A minibinder against a putative 2-haloacid dehalogenase

The starting design was a 66-residue minibinder that set three strands against a putative 2-haloacid dehalogenase from Lactobacillaceae. All structures and outcomes described here were computed, and none was measured in an experiment.

Target sequence: MSQKYLTFDCYGTLLNEEATYTAIETAATKIGVAPKLARQRFIAYQDDRNNMHPYLDYALLTRNNLIHLDYQFGLEHQFERYYVDVLIAHRSLTPFPEVIATLQTLQQRGYHLIMMSNSSWDIIAANAAALTVPFDVWTAEDVHAYKPDLHFFRTIAQKYGLTATNHWHIAQGYASDIVPADQLGWPSIWVNRNQAAPTTAVRPTQMVTTLDQVLPLLP

Starting design: GSYDVTPAELAKALADFLAELRRDENDDNPELHGYHPVKDGDRYFVVFFYRSKDGNKKARPIRVNR

Predicted complex (target, then binder):
């Protein structure tokens, strides 16, 4: 039997980013600005920061997001001072409740699990360890490109010989993951945890709302 | 979550890790980058982060019996 592969987005798909967002809210409270608004603005800018060129390390992009947050609130060096706290929180993310058991089942079915994360080595090691299952681990640092840059996807496809018949891409990220997967003809499963509407005409091959719902799709 | 792994537990986990890599990957000398003690309910692991002989960066959990 030929090898089957699964490529996974990490943050928002496997790991719940709540601890990072709580760190932003805690900082906002100490600064004296609305915590929910600060959280919303931090999240809204994340994808824009990852798409900027030239390539910049993930920790520095996180710092730049905090500087941008200061700008949005008319502040200087307030959110930026919580940079280390935010990185510590980001290293301590936990899996969504169904994730570990789902990954164990997929491993037992013989799938080769590959992580494709907009992250860096300094941060991803603790994140990958929290999953307690074997993974091949790739980050933006490895390929010097962030998703949705096709270079990330093409590098992985070449490394493992990925085809439309031997692999699925599984991700919560619509713009970062589902759109580029469609561009490359990768079968995809959108883990649409927030039940968001697609923002383009691109559609995933399959859509679920929690990770365990992939199990009937991946015998 | 994390936990405080003992030196004896870590030494055994490392031996088990190396035995698994020899068995599963035919790899006698992985490039070890670190380890993380991880607790999932009542299950305890040491997860090794390494580069395999094929050049791939990998995470591999080793069960620790407590």
């Amino acid at each position: 039997m030929s090898q089957k592969y699964l490529t996974f987005d990490c943050y928002g798909t496997l790991l719940n980013e709540e601890a990072t967002y709580t760190a932003i809210e805690t900082a906002a409270t100490k600064i004296g600005v609305a915590p929910k608004l600060a959280r919303q603005r931090f999240i809204a800018y994340q994808d824009d920061r990852n798409n900027m060129h030239p390539y910049l390390d993930y920790a520095l992009l996180t710092r730049n997001n905090l500087i941008h947050l200061d700008y949005q609130f008319g502040l200087e060096h307030q959110f930026e001072r919580y940079y280390v706290d935010v990185l510590i929180a980001h290293r301590s993310l936990t899996p969504f409740p169904e994730v570990i058991a789902t990954l164990q089942t997929l491993q037992q079915r013989g799938y080769h699990l590959i992580m494709m994360s907009n992250s860096s080595w300094d941060i991803i090691a603790a994140n990958a360890a929290a999953l307690t299952v074997p993974f091949d681990v790739w980050t933006a640092e490895d390929v010097h490109a962030y998703k949705p840059d096709l270079h990330f996807f093409r590098t992985i496809a070449q490394k493992y010989g990925l085809t439309a018949t031997n692999h699925w891409h599984i991700a919560q990220g619509y713009a970062s993951d589902i759109v580029p997967a469609d561009q490359l003809g990768w079968p995809s499963i959108w883990v649409n945890r927030n039940q968001a509407a697609p923002t383009t005409a691109v559609r995933p091959t399959q859509m679920v709302t929690t990770l365990d719902q992939v199990l009937p799709l991946l015998p | 979550g994390s936990y405080d792994v003992t030196p004896a537990e870590l030494a055994k986990a490392l031996a088990d890790f190396l035995a698994e890599l020899r068995r599963d990957e035919n790899d006698d000398n992985p490039e070890l980058h670190g380890y993380h003690p991880v607790k999932d309910g009542d299950r305890y692991f040491v997860v090794f982060f390494y580069r395999s002989k094929d050049g791939n960066k990998k995470a591999r959990p080793i069960r620790v019996n407590r």

The binder's third strand paired with a target strand, K57 and A59 forming backbone hydrogen bonds to target V137 and F135. Alongside, binder K57 and K58 made salt bridges to target D142 and D136, and binder P61 rested on the target loop from T132 to P134. From the first two strands, H36, V38, F45, V47 and F49 covered a target surface that included the helical residues W121, A125, A126 and A129 and the neighbouring T132.

1. In this binder, F to A at position 49 was predicted to reduce binding greatly. The phenylalanine, on the second strand, had lain against target W121, A125 and V137. With only a methyl group in its place, the mutant could not be placed reliably on the target, which suggested that the starting interface depended on this hydrophobic contact. The starting design remained the running best.

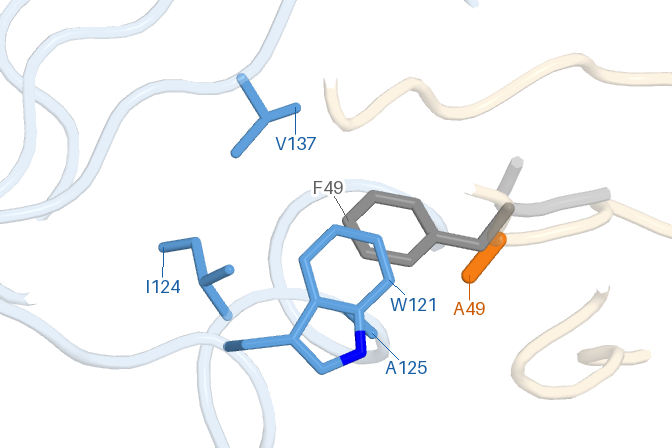
F to A at position 49, with the old side chain in gray, the new one in orange, and target W121, I124, A125 and V137 in blue. Each close-up shows one of several predicted models, with close polar atoms joined by dashes; only those that persist from model to model count as bonds in the text.

2. The edit A to V at position 59 gave what was computed to be a far better binder. Alanine on the third strand had offered only its backbone hydrogen bond to target F135. Valine kept that bond and added side-chain contact with target A128, F135 and V137. Being branched, hydrophobic and well suited to strands, it probably filled space that alanine had left empty. This mutant became the running best.

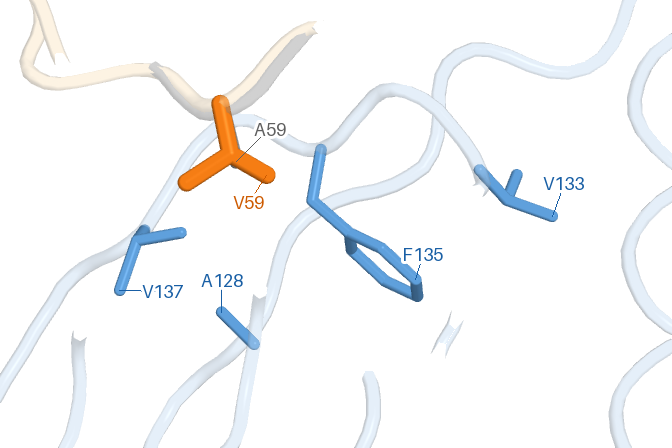
A to V at position 59, among target A128, V133, F135 and V137.

3. In the mutant with K to G at position 57, the binder's modelled hold on the target was about the same. Glycine kept the backbone bond to target V137 but gave up lysine's contact with W121 and its salt bridge to D142. Binder R51 took over both roles, which may have offset the loss, while binder F49 lost touch with target A129. The edit was not kept.

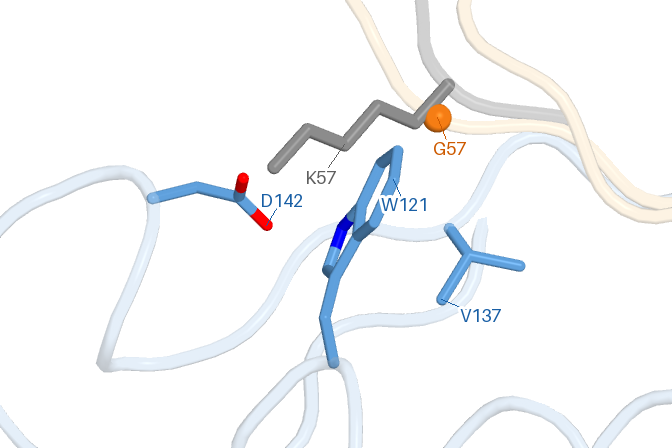
K to G at position 57, beside target W121, V137 and D142.

4. Under V to E at position 38, the predicted affinity hardly moved. Valine on the first strand had touched target A129 and T132. The mutant was modelled in a different pose, with the glutamate near the like charge of target D48. That contact did not explain the even outcome, and the altered pose left open whether the original site could accept a charge. Valine stayed.

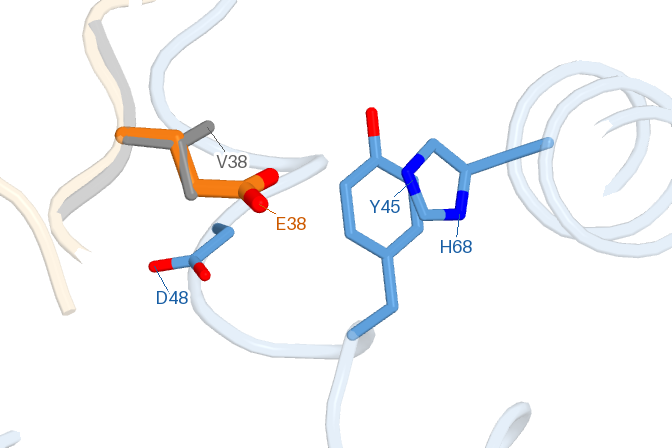
V to E at position 38, with the old binder laid onto the new pose near target Y45, D48 and H68.

5. The edit K to T at position 57 was expected to leave binding much as it was. Threonine preserved the backbone bond to target V137 and still leaned on W121, but made no salt bridge to D142. Together with the glycine mutant, this suggested that backbone pairing mattered more here than the lysine's charge. The running best was unchanged.

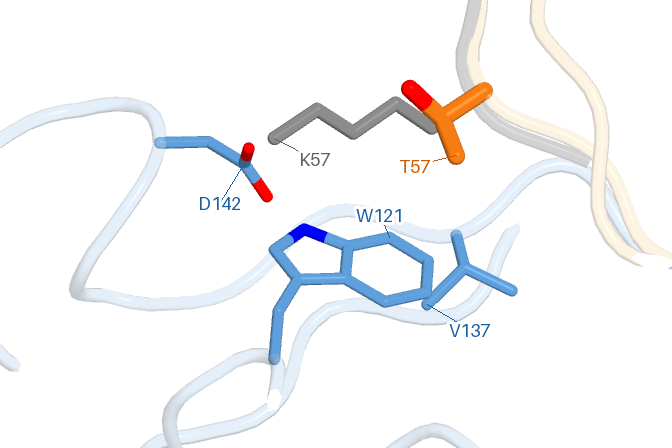
K to T at position 57, beside target W121, V137 and D142.

6. In silico, the affinity of the mutant with F to H at position 45 was on par with the running best. Both rings reached from the second strand to T132 in the target loop. Threonine is partly polar, so it could plausibly accept a smaller, more polar ring as a neighbour. The edit was not carried forward.

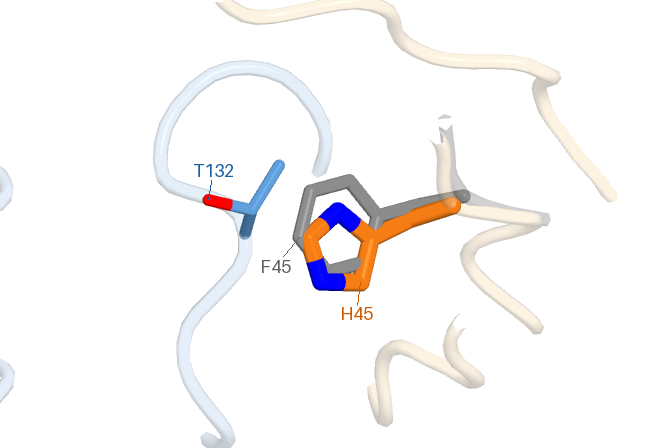
F to H at position 45, next to target T132.

7. In this binder, P to F at position 61 sharply reduced predicted binding. The compact proline ring had fitted against target T132, V133 and P134, whereas the mutant had no dependable bound arrangement. Phenylalanine may have been too large for so close an approach to the loop, and proline's restraint on the third strand's backbone may also have been missed. Proline was retained.

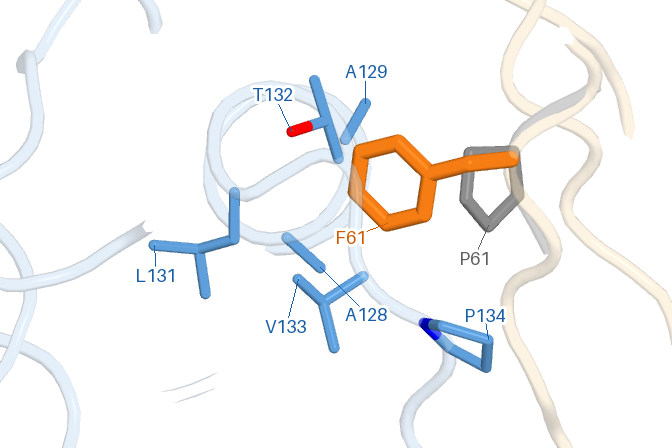
P to F at position 61, with the mutant laid onto the earlier design's pose near target A128, A129 and L131 to P134.

8. The edit H to L at position 36 was computed to be roughly neutral. Histidine on the first strand had spanned target A126 and A129. Leucine reached only A126, and binder V38 also slipped away from target T132. A more hydrophobic side chain may have made up for the narrower contact, or these contacts may have contributed little. Histidine stayed.

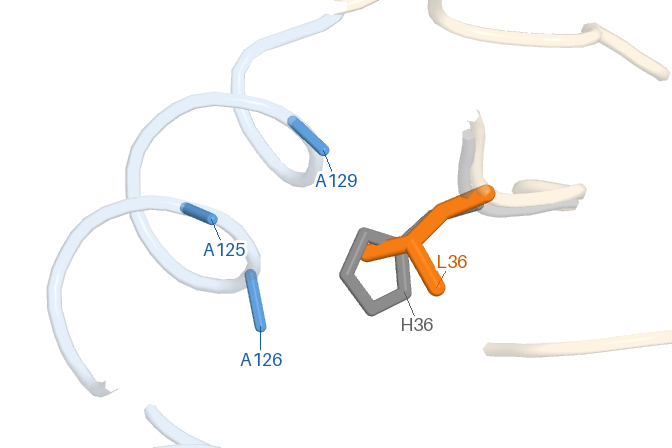
H to L at position 36, facing target A125, A126 and A129.

9. In the mutant with V to L at position 47, the binder's predicted hold was far weaker. Valine on the second strand had sat directly against target A129, and with leucine no credible complex emerged. An alanine on a helix allows a partner to come very close, so even one extra carbon may have pushed the surfaces apart. The loss of valine's strand-favouring beta branch could also have contributed. The edit was dropped.

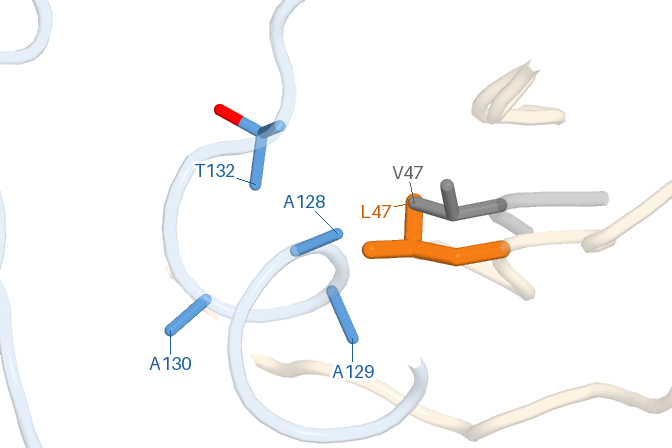
V to L at position 47, facing target A128, A129, A130 and T132.

10. Under N to I at position 56, the computed affinity moved upward. Asparagine on the third strand had made a hydrogen bond to target K159. Isoleucine instead nestled against target D136, K159 and Y160, and elsewhere binder H33 gained a hydrogen bond to target W121. Covering the nonpolar parts of those side chains was probably worth more than a polar bond for which water could compete. The edit joined V59 in the running best.

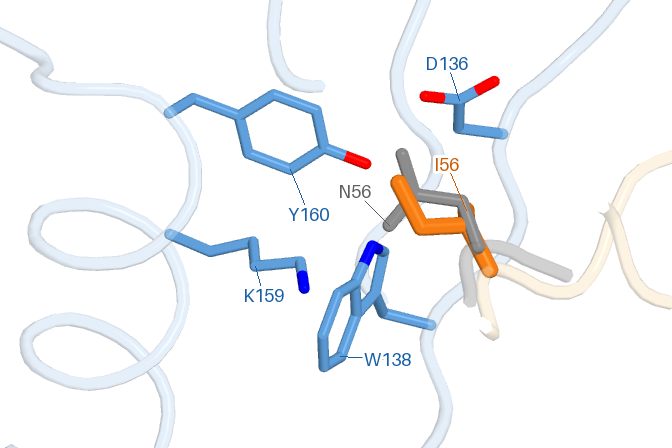
N to I at position 56, among target D136, W138, K159 and Y160.

11. The edit R to Q at position 43 left modelled binding essentially as it was. Arginine on the second strand had only grazed target I100 and Q104, and the shorter, neutral glutamine made no lasting contact. The position appeared to lie at the rim, with little to lose. The edit was not adopted.

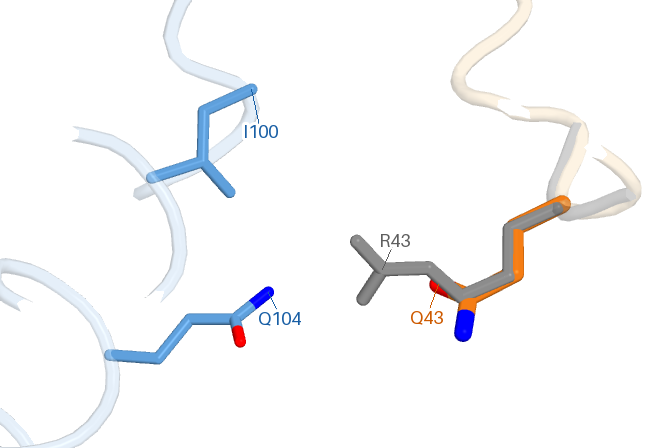
R to Q at position 43, near target I100 and Q104.

12. In silico, F to A at position 49, now made alongside I56 and V59, improved affinity over the running best. Phenylalanine had touched target W121 and A125, while alanine touched only W121. Binder V38 gained contact with target A130, and binder V59 lost contact with target V137. The same edit had been very costly in the starting design. Possibly the edited third strand now anchored the binder well enough for it to resettle without the ring, although no mutant separated the parts played by I56 and V59. This became the running best.

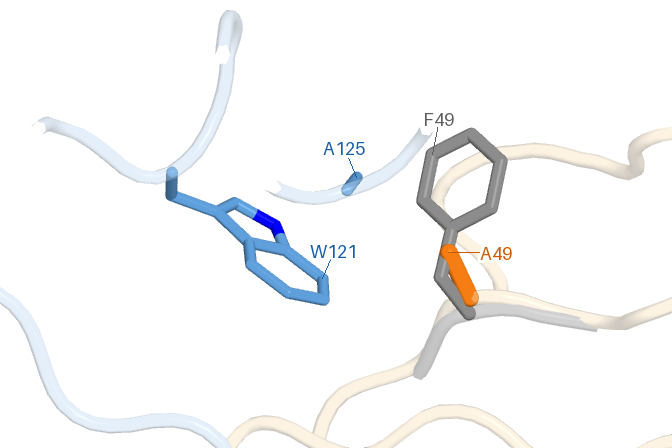
F to A at position 49, beside target W121 and A125.

13. The edit I to F at position 56 gave what was predicted to be a worse binder. The ring exchanged isoleucine's contacts with target D136 and K159 for W138 and Y160. Binder H33 gained packing against target W121, but binder D40 parted from target I100. The larger, flatter side chain seemed to fit this spot less well and to shift the binder. Isoleucine was retained.

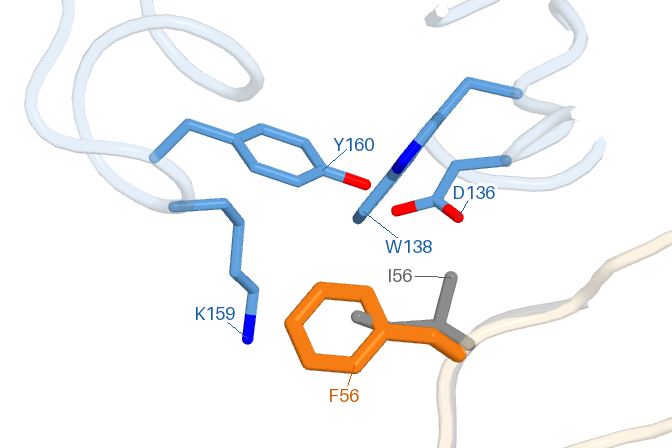
I to F at position 56, among target D136, W138, K159 and Y160.

14. In the mutant with H to M at position 33, the computed hold on the target was little changed. On the first strand, a hydrogen bond to target W121 gave way to nonpolar contact with the same residue. Binder H36 and I56 picked up target A125 and Y160, while binder V38, D40 and A49 lost target A130, I100 and W121, respectively. Gains and losses apparently cancelled, and histidine stayed.

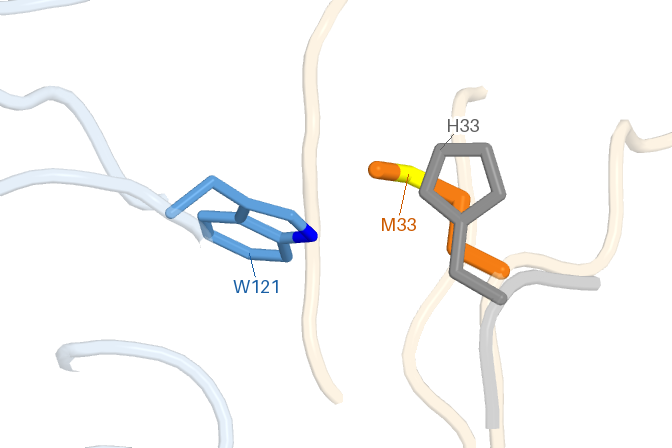
H to M at position 33, next to target W121.

15. Under V to R at position 59, the predicted affinity fell steeply. Valine had been tucked against target A128 and F135, with its backbone bonded to F135. The arginine mutant found no convincing position on the target. A long, charged side chain probably could be neither housed nor solvated in this small hydrophobic space. Valine was kept.

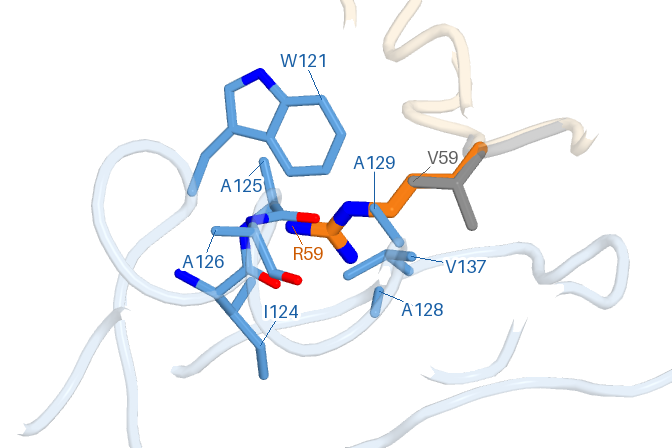
V to R at position 59, with the mutant laid onto the earlier design's pose near target W121, I124, A125, A128 and V137.

16. The edit V to T at position 47 left expected binding about where it was. Threonine, nearly identical to valine in size and branching, maintained the contact with target A129. Set beside the leucine mutant, this implied that the position was more sensitive to shape than to modest polarity. The edit was not carried forward.

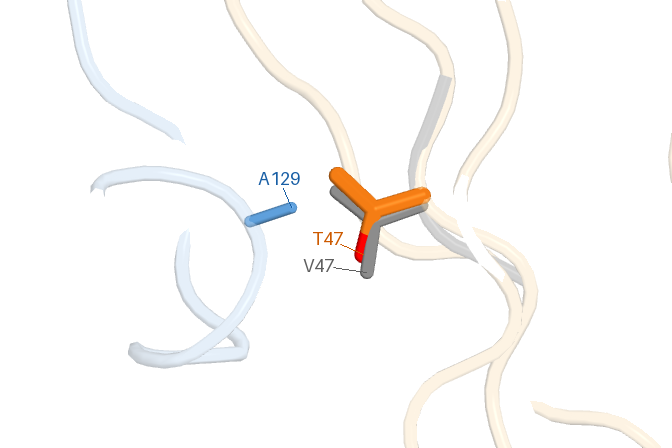
V to T at position 47, facing target A129.

The best design overall was mutant 12, which combined A to V at position 59, N to I at position 56 and F to A at position 49. It was predicted to bind far better than the starting design, and its interface was modelled with confidence.

Final design: GSYDVTPAELAKALADFLAELRRDENDDNPELHGYHPVKDGDRYFVVFAYRSKDGIKKVRPIRVNR

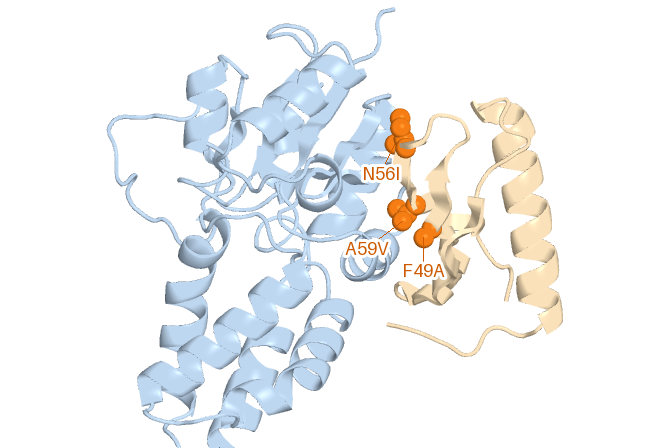
The whole final complex, with the target in pale blue, the binder in pale orange and the side chains that differ from the start as orange spheres.

For this target, the predictions favoured a binder strand that paired through positions 57 and 59 with target V137 and F135 and carried branched hydrophobic side chains: valine at 59 against target A128 and F135, and isoleucine at 56 against target D136 and K159. They also favoured proline at 61 on the target loop, and a small beta-branched residue, valine or threonine, at 47 over target A129. Position 49, beside target W121, depended on context, needing its phenylalanine in the starting design but doing better with alanine once I56 and V59 were present. Binder positions 33, 36, 43, 45 and 57 tolerated the replacements tried. The predictions weighed against added bulk where the surfaces met closely, namely leucine at 47, phenylalanine at 56 or 61, and the long, charged arginine at 59.